Designing a minibinder against MsrB

The target is the bacterial peptide methionine sulfoxide reductase MsrB: MRLTLVLLVGLATLTVSCQTKPTPAQTKTEKQEVVASYPIQKSDQEWKKMLTEEQYYILRRQGTEYAFSGDYWDNKKKGTYYSRATGQPLFRSETKFKSGTGWPSFYKPISEDAVVEIVDRSHGMVRTEVVDSGSGSHLGHVFPDGPAPTGLRYCMNSASMIFVADGEPLPEIVQQWQEKFGK

The starting binder, our first working design: MSELERMLEEIRELLRRMDREEKREFFEELFKRLGKKGFEEMLGEMTLEDLEKMYEFFKELAQDPDFEGAHIFGFLMMLDMIEREIKRKQ

Here is the predicted structure of the unmutated complex.
Amino acid sequence: MRLTLVLLVGLATLTVSCQTKPTPAQTKTEKQEVVASYPIQKSDQEWKKMLTEEQYYILRRQGTEYAFSGDYWDNKKKGTYYSRATGQPLFRSETKFKSGTGWPSFYKPISEDAVVEIVDRSHGMVRTEVVDSGSGSHLGHVFPDGPAPTGLRYCMNSASMIFVADGEPLPEIVQQWQEKFGK
Amino acid sequence: MSELERMLEEIRELLRRMDREEKREFFEELFKRLGKKGFEEMLGEMTLEDLEKMYEFFKELAQDPDFEGAHIFGFLMMLDMIEREIKRKQ
């Protein structure tokens, strides 16, 4: 604990010596969908068998991966991000932008039906949770502070997704999704 | 009063002197330098009382208008990890 405390204070003095000026505000998102059921339903035991403990925590228990610890926050390769829970396509690399943060950010999903946006009131705050449309598994949150053209930031957990570079073979879970749903 | 409470108050005072961008850079650099293992070890050494104080601290930060979506996501990360550790200790 002492070493960790010293790092916190030392880092603060470093950042104070670099200065710039800030800006803006935003509004809350408006549209929410209520999904009666998802096309892929698995028992909790089935999810735990297919997911690592950390993936389960994020996808099924609405956890957030540690900043800069995931595989994709600095990924610049061309390709598609798929749900780790369902294999469905979620985001294209062309919509990814560098946000200066420890998580991958996108300004829109690959299609309107790829994700579902849900009101999240946890921790006494109101935010918009983003889940995959195939299973309702937690991906991250969307914020209205993103770039043009949408003004949106889909801030996603790397552990909730599988990246496949253009031209690479698709993982089995992605192929299974395509066979079942033709997407 | 705990050592944690003194440190948190010291951090609040430092943040008051920072502009918006400095505040955001502070936490991005902190998370990067501390790392997942460092943070998990720190939480594991805390009492339930200290974890609750840390939780309220990050909840307060998540309401600060100087922070934007990506930084609020970082505070959600902290709140989630603290809550997970509280549950482990109960």

Every structure and binding outcome here is a computer prediction, not a measurement.

1. We begin with E22T, G35I, G69L and R84I. The binder's Glu22 has no steady contact and Gly35 grazes the target's Tyr66; Gly69 hydrogen-bonds through its backbone to target Asp145, and Arg84 meets target Glu54 and Tyr57. Predicted affinity falls sharply. No reliable pose emerges, perhaps because bulky side chains crowd the glycine sites or the Glu54 salt bridge is gone.

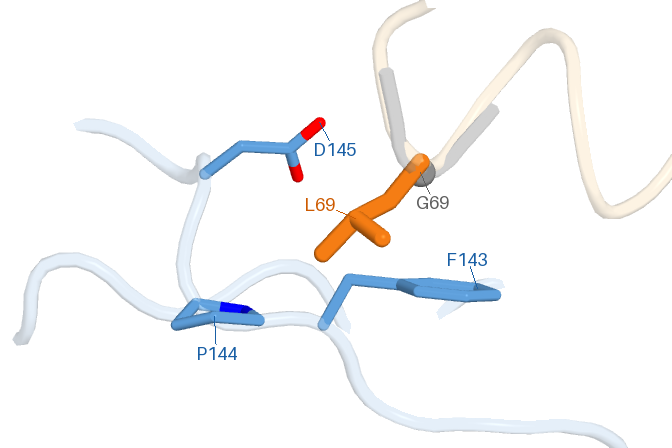
G69L overlaid on the earlier pose near target Phe143, Pro144 and Asp145, with the old residue gray, the new orange and the target blue. Here and below, any dashes link polar atoms that lie close in one sampled model; the text follows the consensus of the predictions, so the two can differ.

2. Next come A70E and F73H. Ala70 rests on the target's Thr101 and Arg153, while Phe73 fills a pocket of target Thr64, Trp103, Gly140, His141, Phe143 and Cys155. The pair is predicted to be tolerated, with little change, and is not kept. His73 retains only Trp103 and Cys155; a backbone hydrogen bond between Glu70 and target Asp145 may compensate.

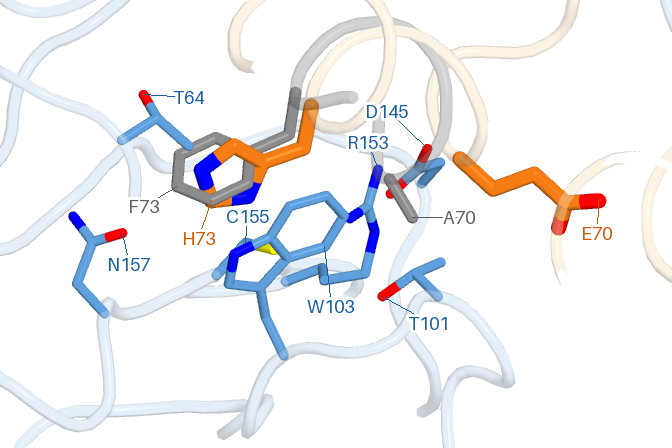
F73H and A70E with target Thr101, Trp103, Asp145, Arg153 and Cys155.

3. Now we try L30Y and F39Q, where Leu30 lies against the target's Leu11 and Phe39 against its Tyr66. The variant scores above the working design and replaces it. The binder shifts, Tyr30 only brushes the target, and Gln39 both packs and hydrogen-bonds with Tyr66. An amide suits tyrosine's polar hydroxyl, which may explain the gain, though neither swap is tested alone.

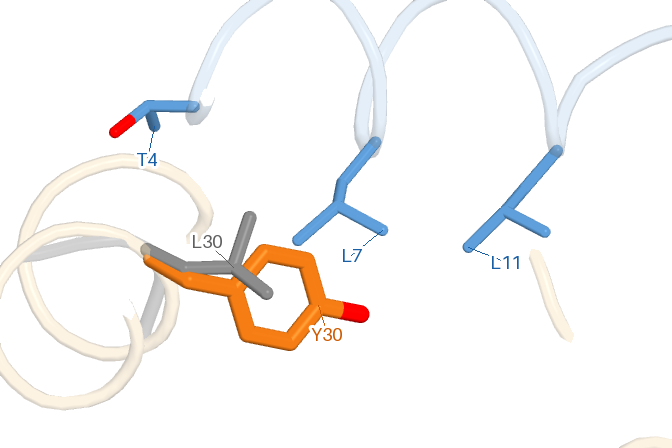
L30Y beside target Thr4, Leu7 and Leu11, with the old binder overlaid on the new pose.

4. This step pairs F26Y, at a site without steady contact, with A70G, which removes the methyl group touching the target's Thr101 and Arg153. The calculation disfavors it. Tyr26 packs on target Leu8, Leu11 and Ala12 and hydrogen-bonds to the Leu8 backbone, but Gly70 loses contact. The binder's Phe31 also leaves target Tyr66, and its Lys36 leaves target Glu54; these losses may outweigh the gain.

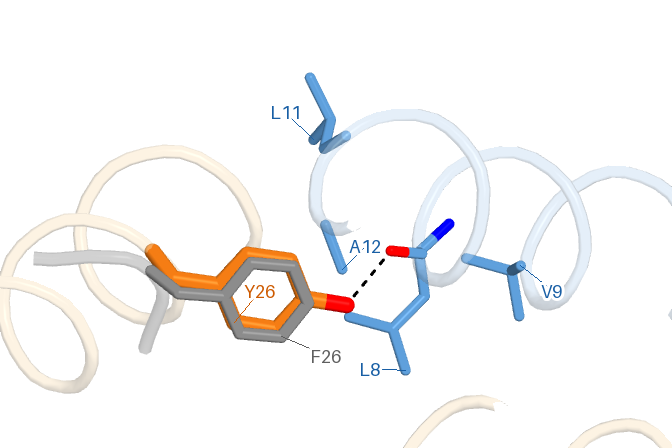
F26Y beside target Leu8, Leu11 and Ala12, with the old binder overlaid on the new pose.

5. F73Y adds a hydroxyl to the pocket ring, and M81R replaces a methionine lying on the target's Tyr66. By the model, this variant is less likely to bind. Arg81 gains a salt bridge to target Glu54, but Tyr73 loses target Thr64, Gly140 and His141. The pocket may have little room for the hydroxyl.

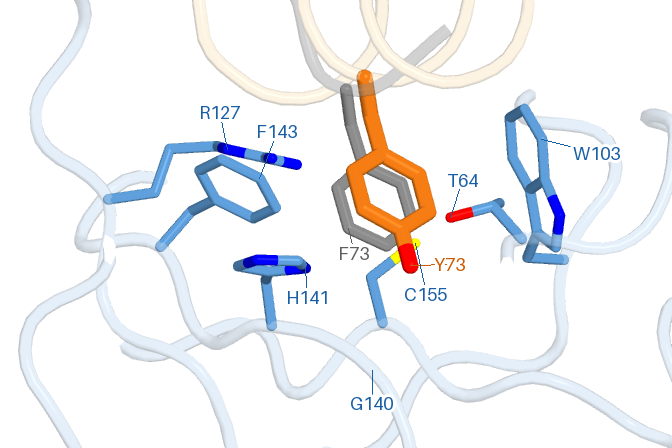
F73Y among target Thr64, Trp103, His141, Phe143 and Cys155, with the old binder overlaid on the new pose.

6. Consider E5V, K36H, M42F and K53V. Of the old residues, only Lys36 has steady contacts, pairing with the target's Glu54 and leaning on its Tyr66. The result scores far below the working design. Phe42 reaches target Thr4, Leu5 and Leu8, and neither valine finds a partner. His36 touches target Tyr66 and Ser69 without the salt bridge, so losing lysine's reach and charge may contribute.

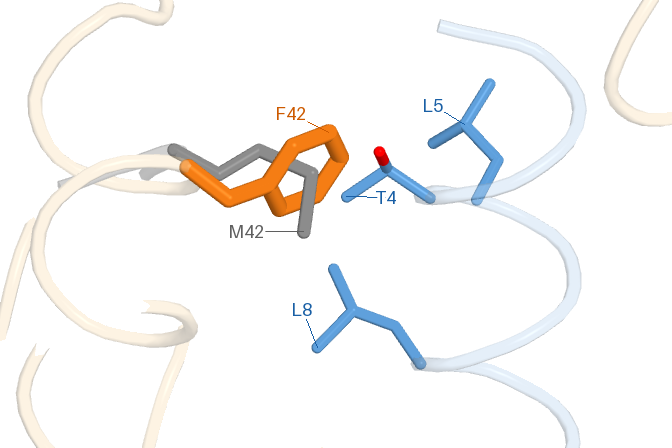
M42F near target Thr4, Leu5 and Leu8, with the old binder overlaid on the new pose.

7. Here the swaps are M7W, K59T, L79H and D80L. Met7 skims the target's Val6; Lys59 and Asp80 hydrogen-bond to its His123, and Leu79 packs there. Predicted affinity drops steeply, and the model cannot place the binder with confidence. Disturbing so much around His123 is a plausible cause, especially as leucine's side chain cannot hydrogen-bond.

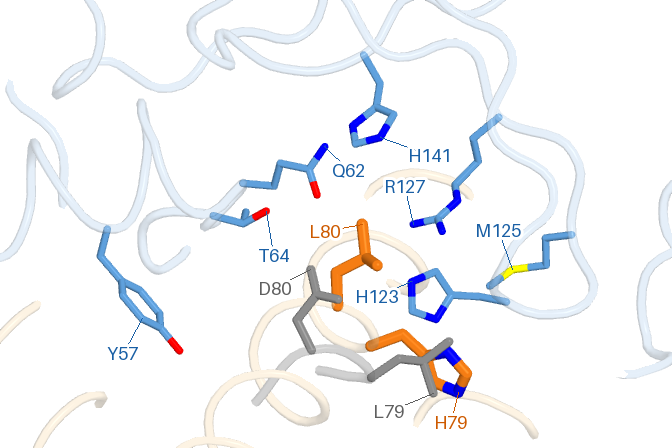
D80L and L79H near target Thr64, His123 and Arg127.

8. We turn to E68Q and L76I. Glu68 forms a salt bridge with the target's Arg153 while sitting near the like-charged Asp145, and Leu76 covers target Met125 and Arg127. The pair is predicted to be damaging. Ile76 keeps both partners, but Gln68 makes no steady contact and the binder's Gly69 loses its bond to Asp145. The glutamate's attraction may be worth more than its repulsion costs.

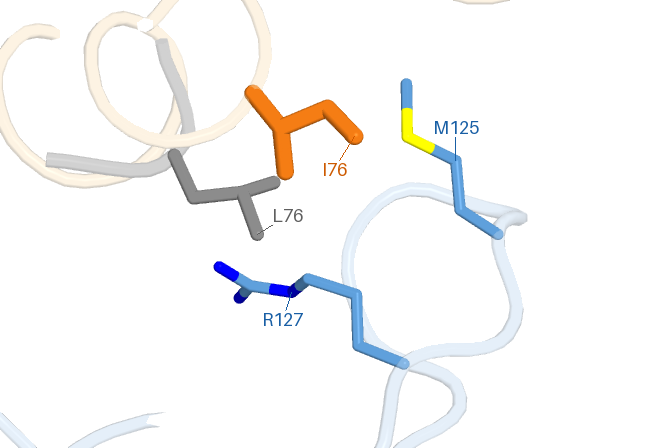
L76I beside target Met125 and Arg127, with the old binder overlaid on the new pose.

9. F73Y and L76I now appear together, changing the pocket ring and the leucine on the target's Met125 and Arg127. This scores below the working design. Ile76 holds its contacts and Tyr73 keeps most of the pocket, though it loses target Gly140 and the binder's Ile72 slips off target Phe143. A slightly poorer fit is one possible explanation.

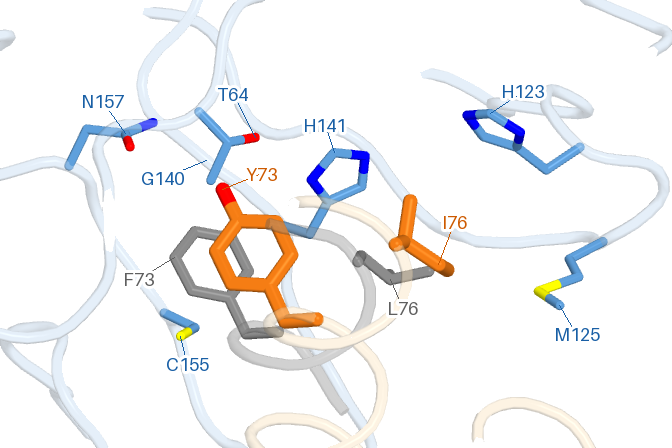
F73Y and L76I with target Thr64, Met125, Gly140, His141 and Cys155.

10. K36A and R84W replace two positive residues: Lys36, on the target's Glu54 and Tyr66, and Arg84, on its Tyr57. The calculation strongly disfavors the change. The binder adopts a different pose, with Ala36 at target Ser69 and Trp84 at target Arg61. Those long, charged side chains probably help orient it.

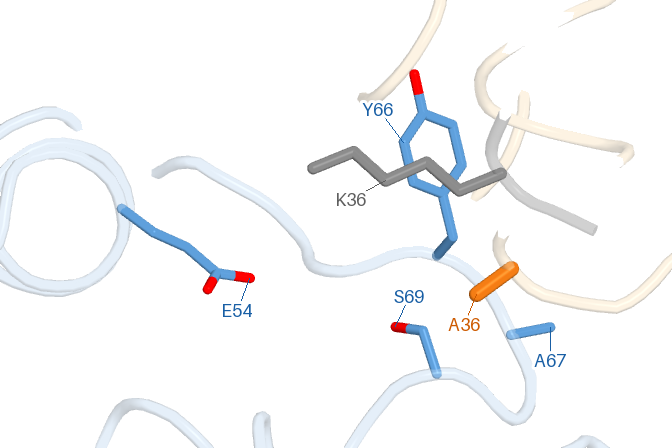
K36A with target Glu54, Tyr66, Ala67 and Ser69.

11. Take S2Y, E49L, L76V and D80H. Ser2 and Glu49 have no steady partners, Leu76 sits on the target's Met125 and Arg127, and Asp80 hydrogen-bonds to its His123. The model finds binding far less likely and offers no dependable pose. As in step 7, losing Asp80 is a suspect, but the other swaps could share the blame.

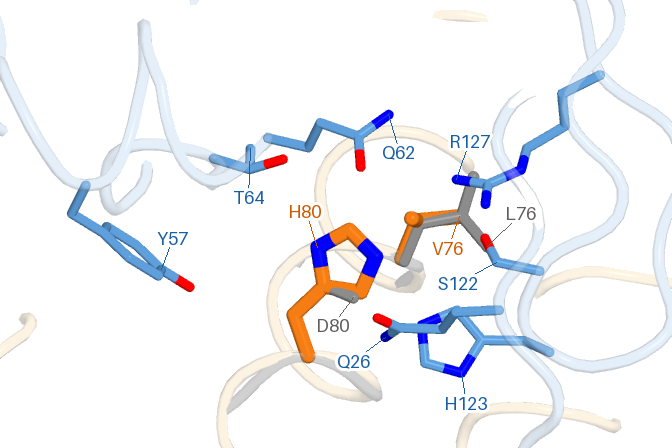
D80H and L76V overlaid on the earlier pose near target Thr64, His123 and Arg127.

12. This step combines F26Y, A70G, L76I and M81R. Phe26 has no steady contact; on the target, Ala70 touches Thr101 and Arg153, Leu76 touches Met125 and Arg127, and Met81 touches Tyr66. Predicted affinity rises, and this becomes the working design. Tyr26 again grips the target's N-terminal helix, Gly70 makes only glancing contact, and Ile76 keeps Arg127. Arg81 pairs with target Glu54, packs on Tyr57 and Tyr66, and hydrogen-bonds to the Thr64 backbone. Each swap has appeared in a losing step, so context matters. Perhaps Arg81 makes up for the Glu54 bridge that the binder's Lys36 loses both here and in step 4.

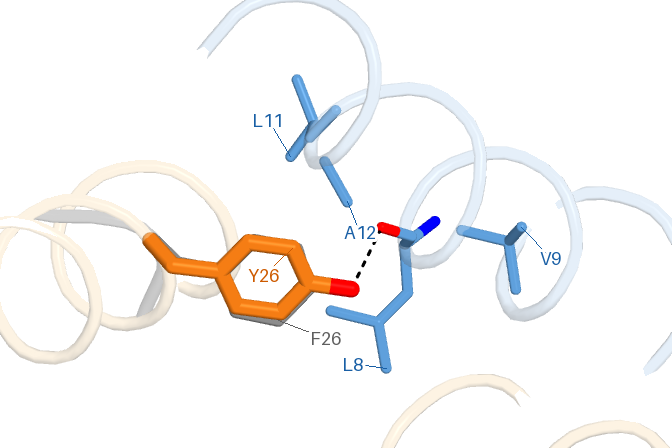
F26Y against target Leu8, Val9, Leu11 and Ala12, with the old binder overlaid on the new pose.

13. With Q63N and H71Y, we change the residues lying on the target's Met125 and Thr101, respectively. Predicted affinity falls. Tyr71 keeps Thr101, but the shorter Asn63 hardly reaches Met125. That lost packing may matter, as may the binder's Leu4 and Arg33 letting go of target Met1 and Leu7.

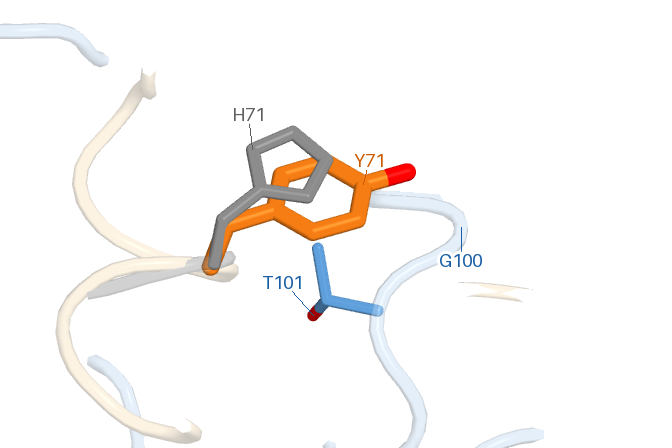
H71Y near target Gly100 and Thr101, with the old binder overlaid on the new pose.

14. Next are R20I, K32V, I76K and K87Q. Arg20 grazes the target's Pro22 and Thr23, Lys32 lies on its Phe68, Ile76 lies on its Arg127, and Lys87 has no steady contact. The set is predicted to be severely damaging. Without a trustworthy pose we can only speculate, but Lys76 would bring a positive charge up against Arg127.

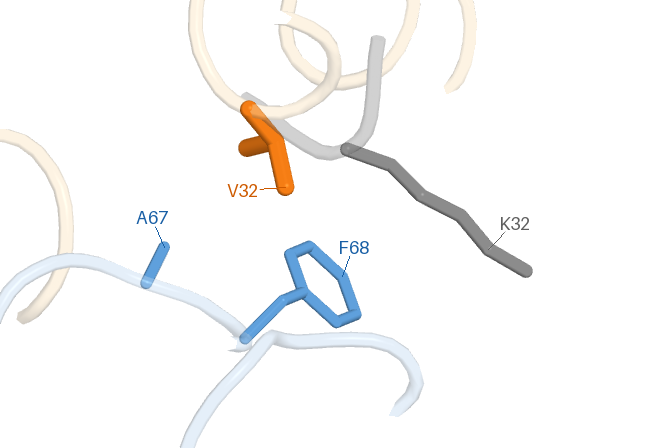
K32V overlaid on the earlier pose near target Ala67 and Phe68.

15. Now come R20K, Y30F, R33K and F73M. Arg20 is at the fringe, Tyr30 touches the target's Leu8, Arg33 touches its Leu7 and Leu11, and Phe73 occupies the pocket. The variant scores about level, so the working design stays. Lys20 is out of contact, Phe30 adds Leu11, and Lys33 keeps only Leu11. Met73 retains target Trp103, Phe143 and Cys155, suggesting that a flexible hydrophobic chain can stand in for the ring.

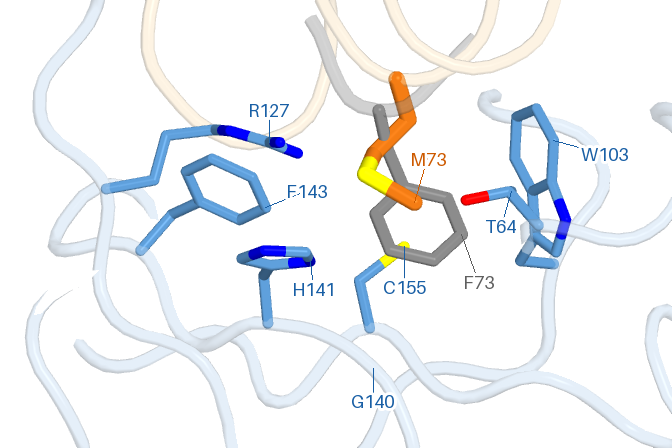
F73M among target Thr64, Trp103, His141, Phe143 and Cys155.

16. We try E29V, K36R, Y55E and F67W. On the target, Glu29 touches Leu11, Lys36 touches Tyr66 and Ser69, Tyr55 packs and hydrogen-bonds with His123, and Phe67 has a backbone bond to Gln26. The calculation heavily disfavors the set. Val29 scarcely reaches Leu11, Arg36 keeps only Ser69, and Glu55 and Trp67 lose contact. The binder's Lys59 also releases His123, so a loosened hold there probably contributes.

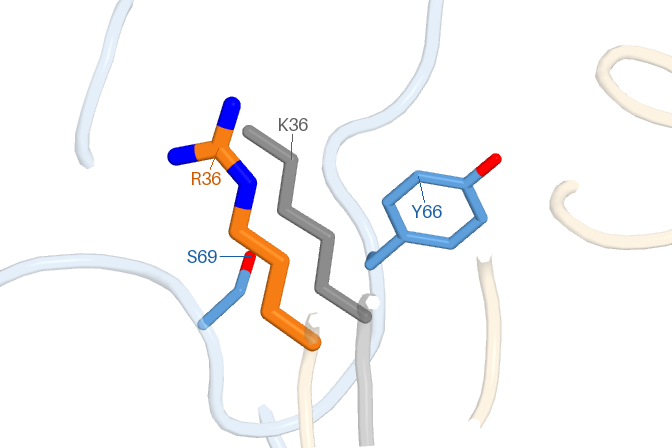
K36R beside target Tyr66 and Ser69.

17. L48I changes a residue with no steady target contact, and F73Y revisits the ring in the Trp103 pocket. This scores far below the working design. Ile48 stays clear of the target, while Tyr73 keeps only target Phe143. Every variant with Tyr73 has lost ground, which points to the hydroxyl, although it is never tested alone.

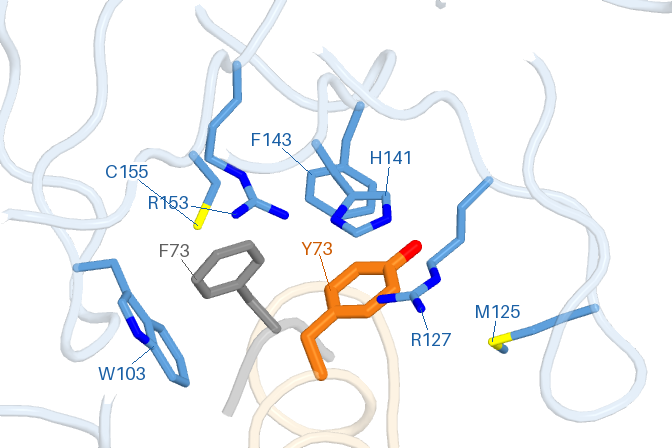
F73Y with target Trp103, His141, Phe143 and Cys155.

The best design comes from step 12 and carries F26Y, L30Y, F39Q, A70G, L76I and M81R. It scores far above the start, with a confidently predicted interface.

Its sequence is: MSELERMLEEIRELLRRMDREEKREYFEEYFKRLGKKGQEEMLGEMTLEDLEKMYEFFKELAQDPDFEGGHIFGFIMMLDRIEREIKRKQ

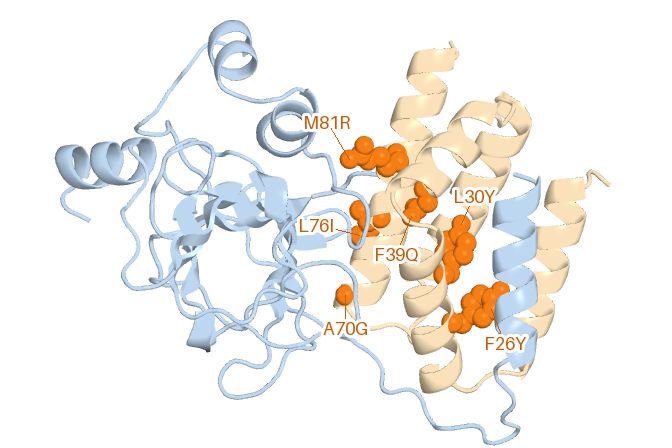
The final complex, with the target pale blue, the binder pale orange and the changed side chains as orange spheres.

So what does MsrB want? The predictions favor phenylalanine at binder position 73, in the pocket lined by target Trp103, Phe143 and Cys155. Methionine and histidine are tolerated there alongside other swaps, while tyrosine is consistently disfavored. They favor surrounding target His123 with hydrogen bonds from the binder's Tyr55, Lys59 and Asp80, and covering target Arg127 with leucine or isoleucine at 76.

Long positive side chains at binder positions 81 and 84 suit the target's Glu54, Glu53 and Tyr57. The favored design also sets Lys36 and Gln39 against target Tyr66, Glu68 against target Arg153, and Tyr26 and hydrophobic neighbors along the target's N-terminal helix. The calculations argue against replacing Lys36, Asp80 or Arg84, adding bulk at Gly69, or putting a positive charge at 76. Because swaps always come in groups, these preferences are inferences about each position.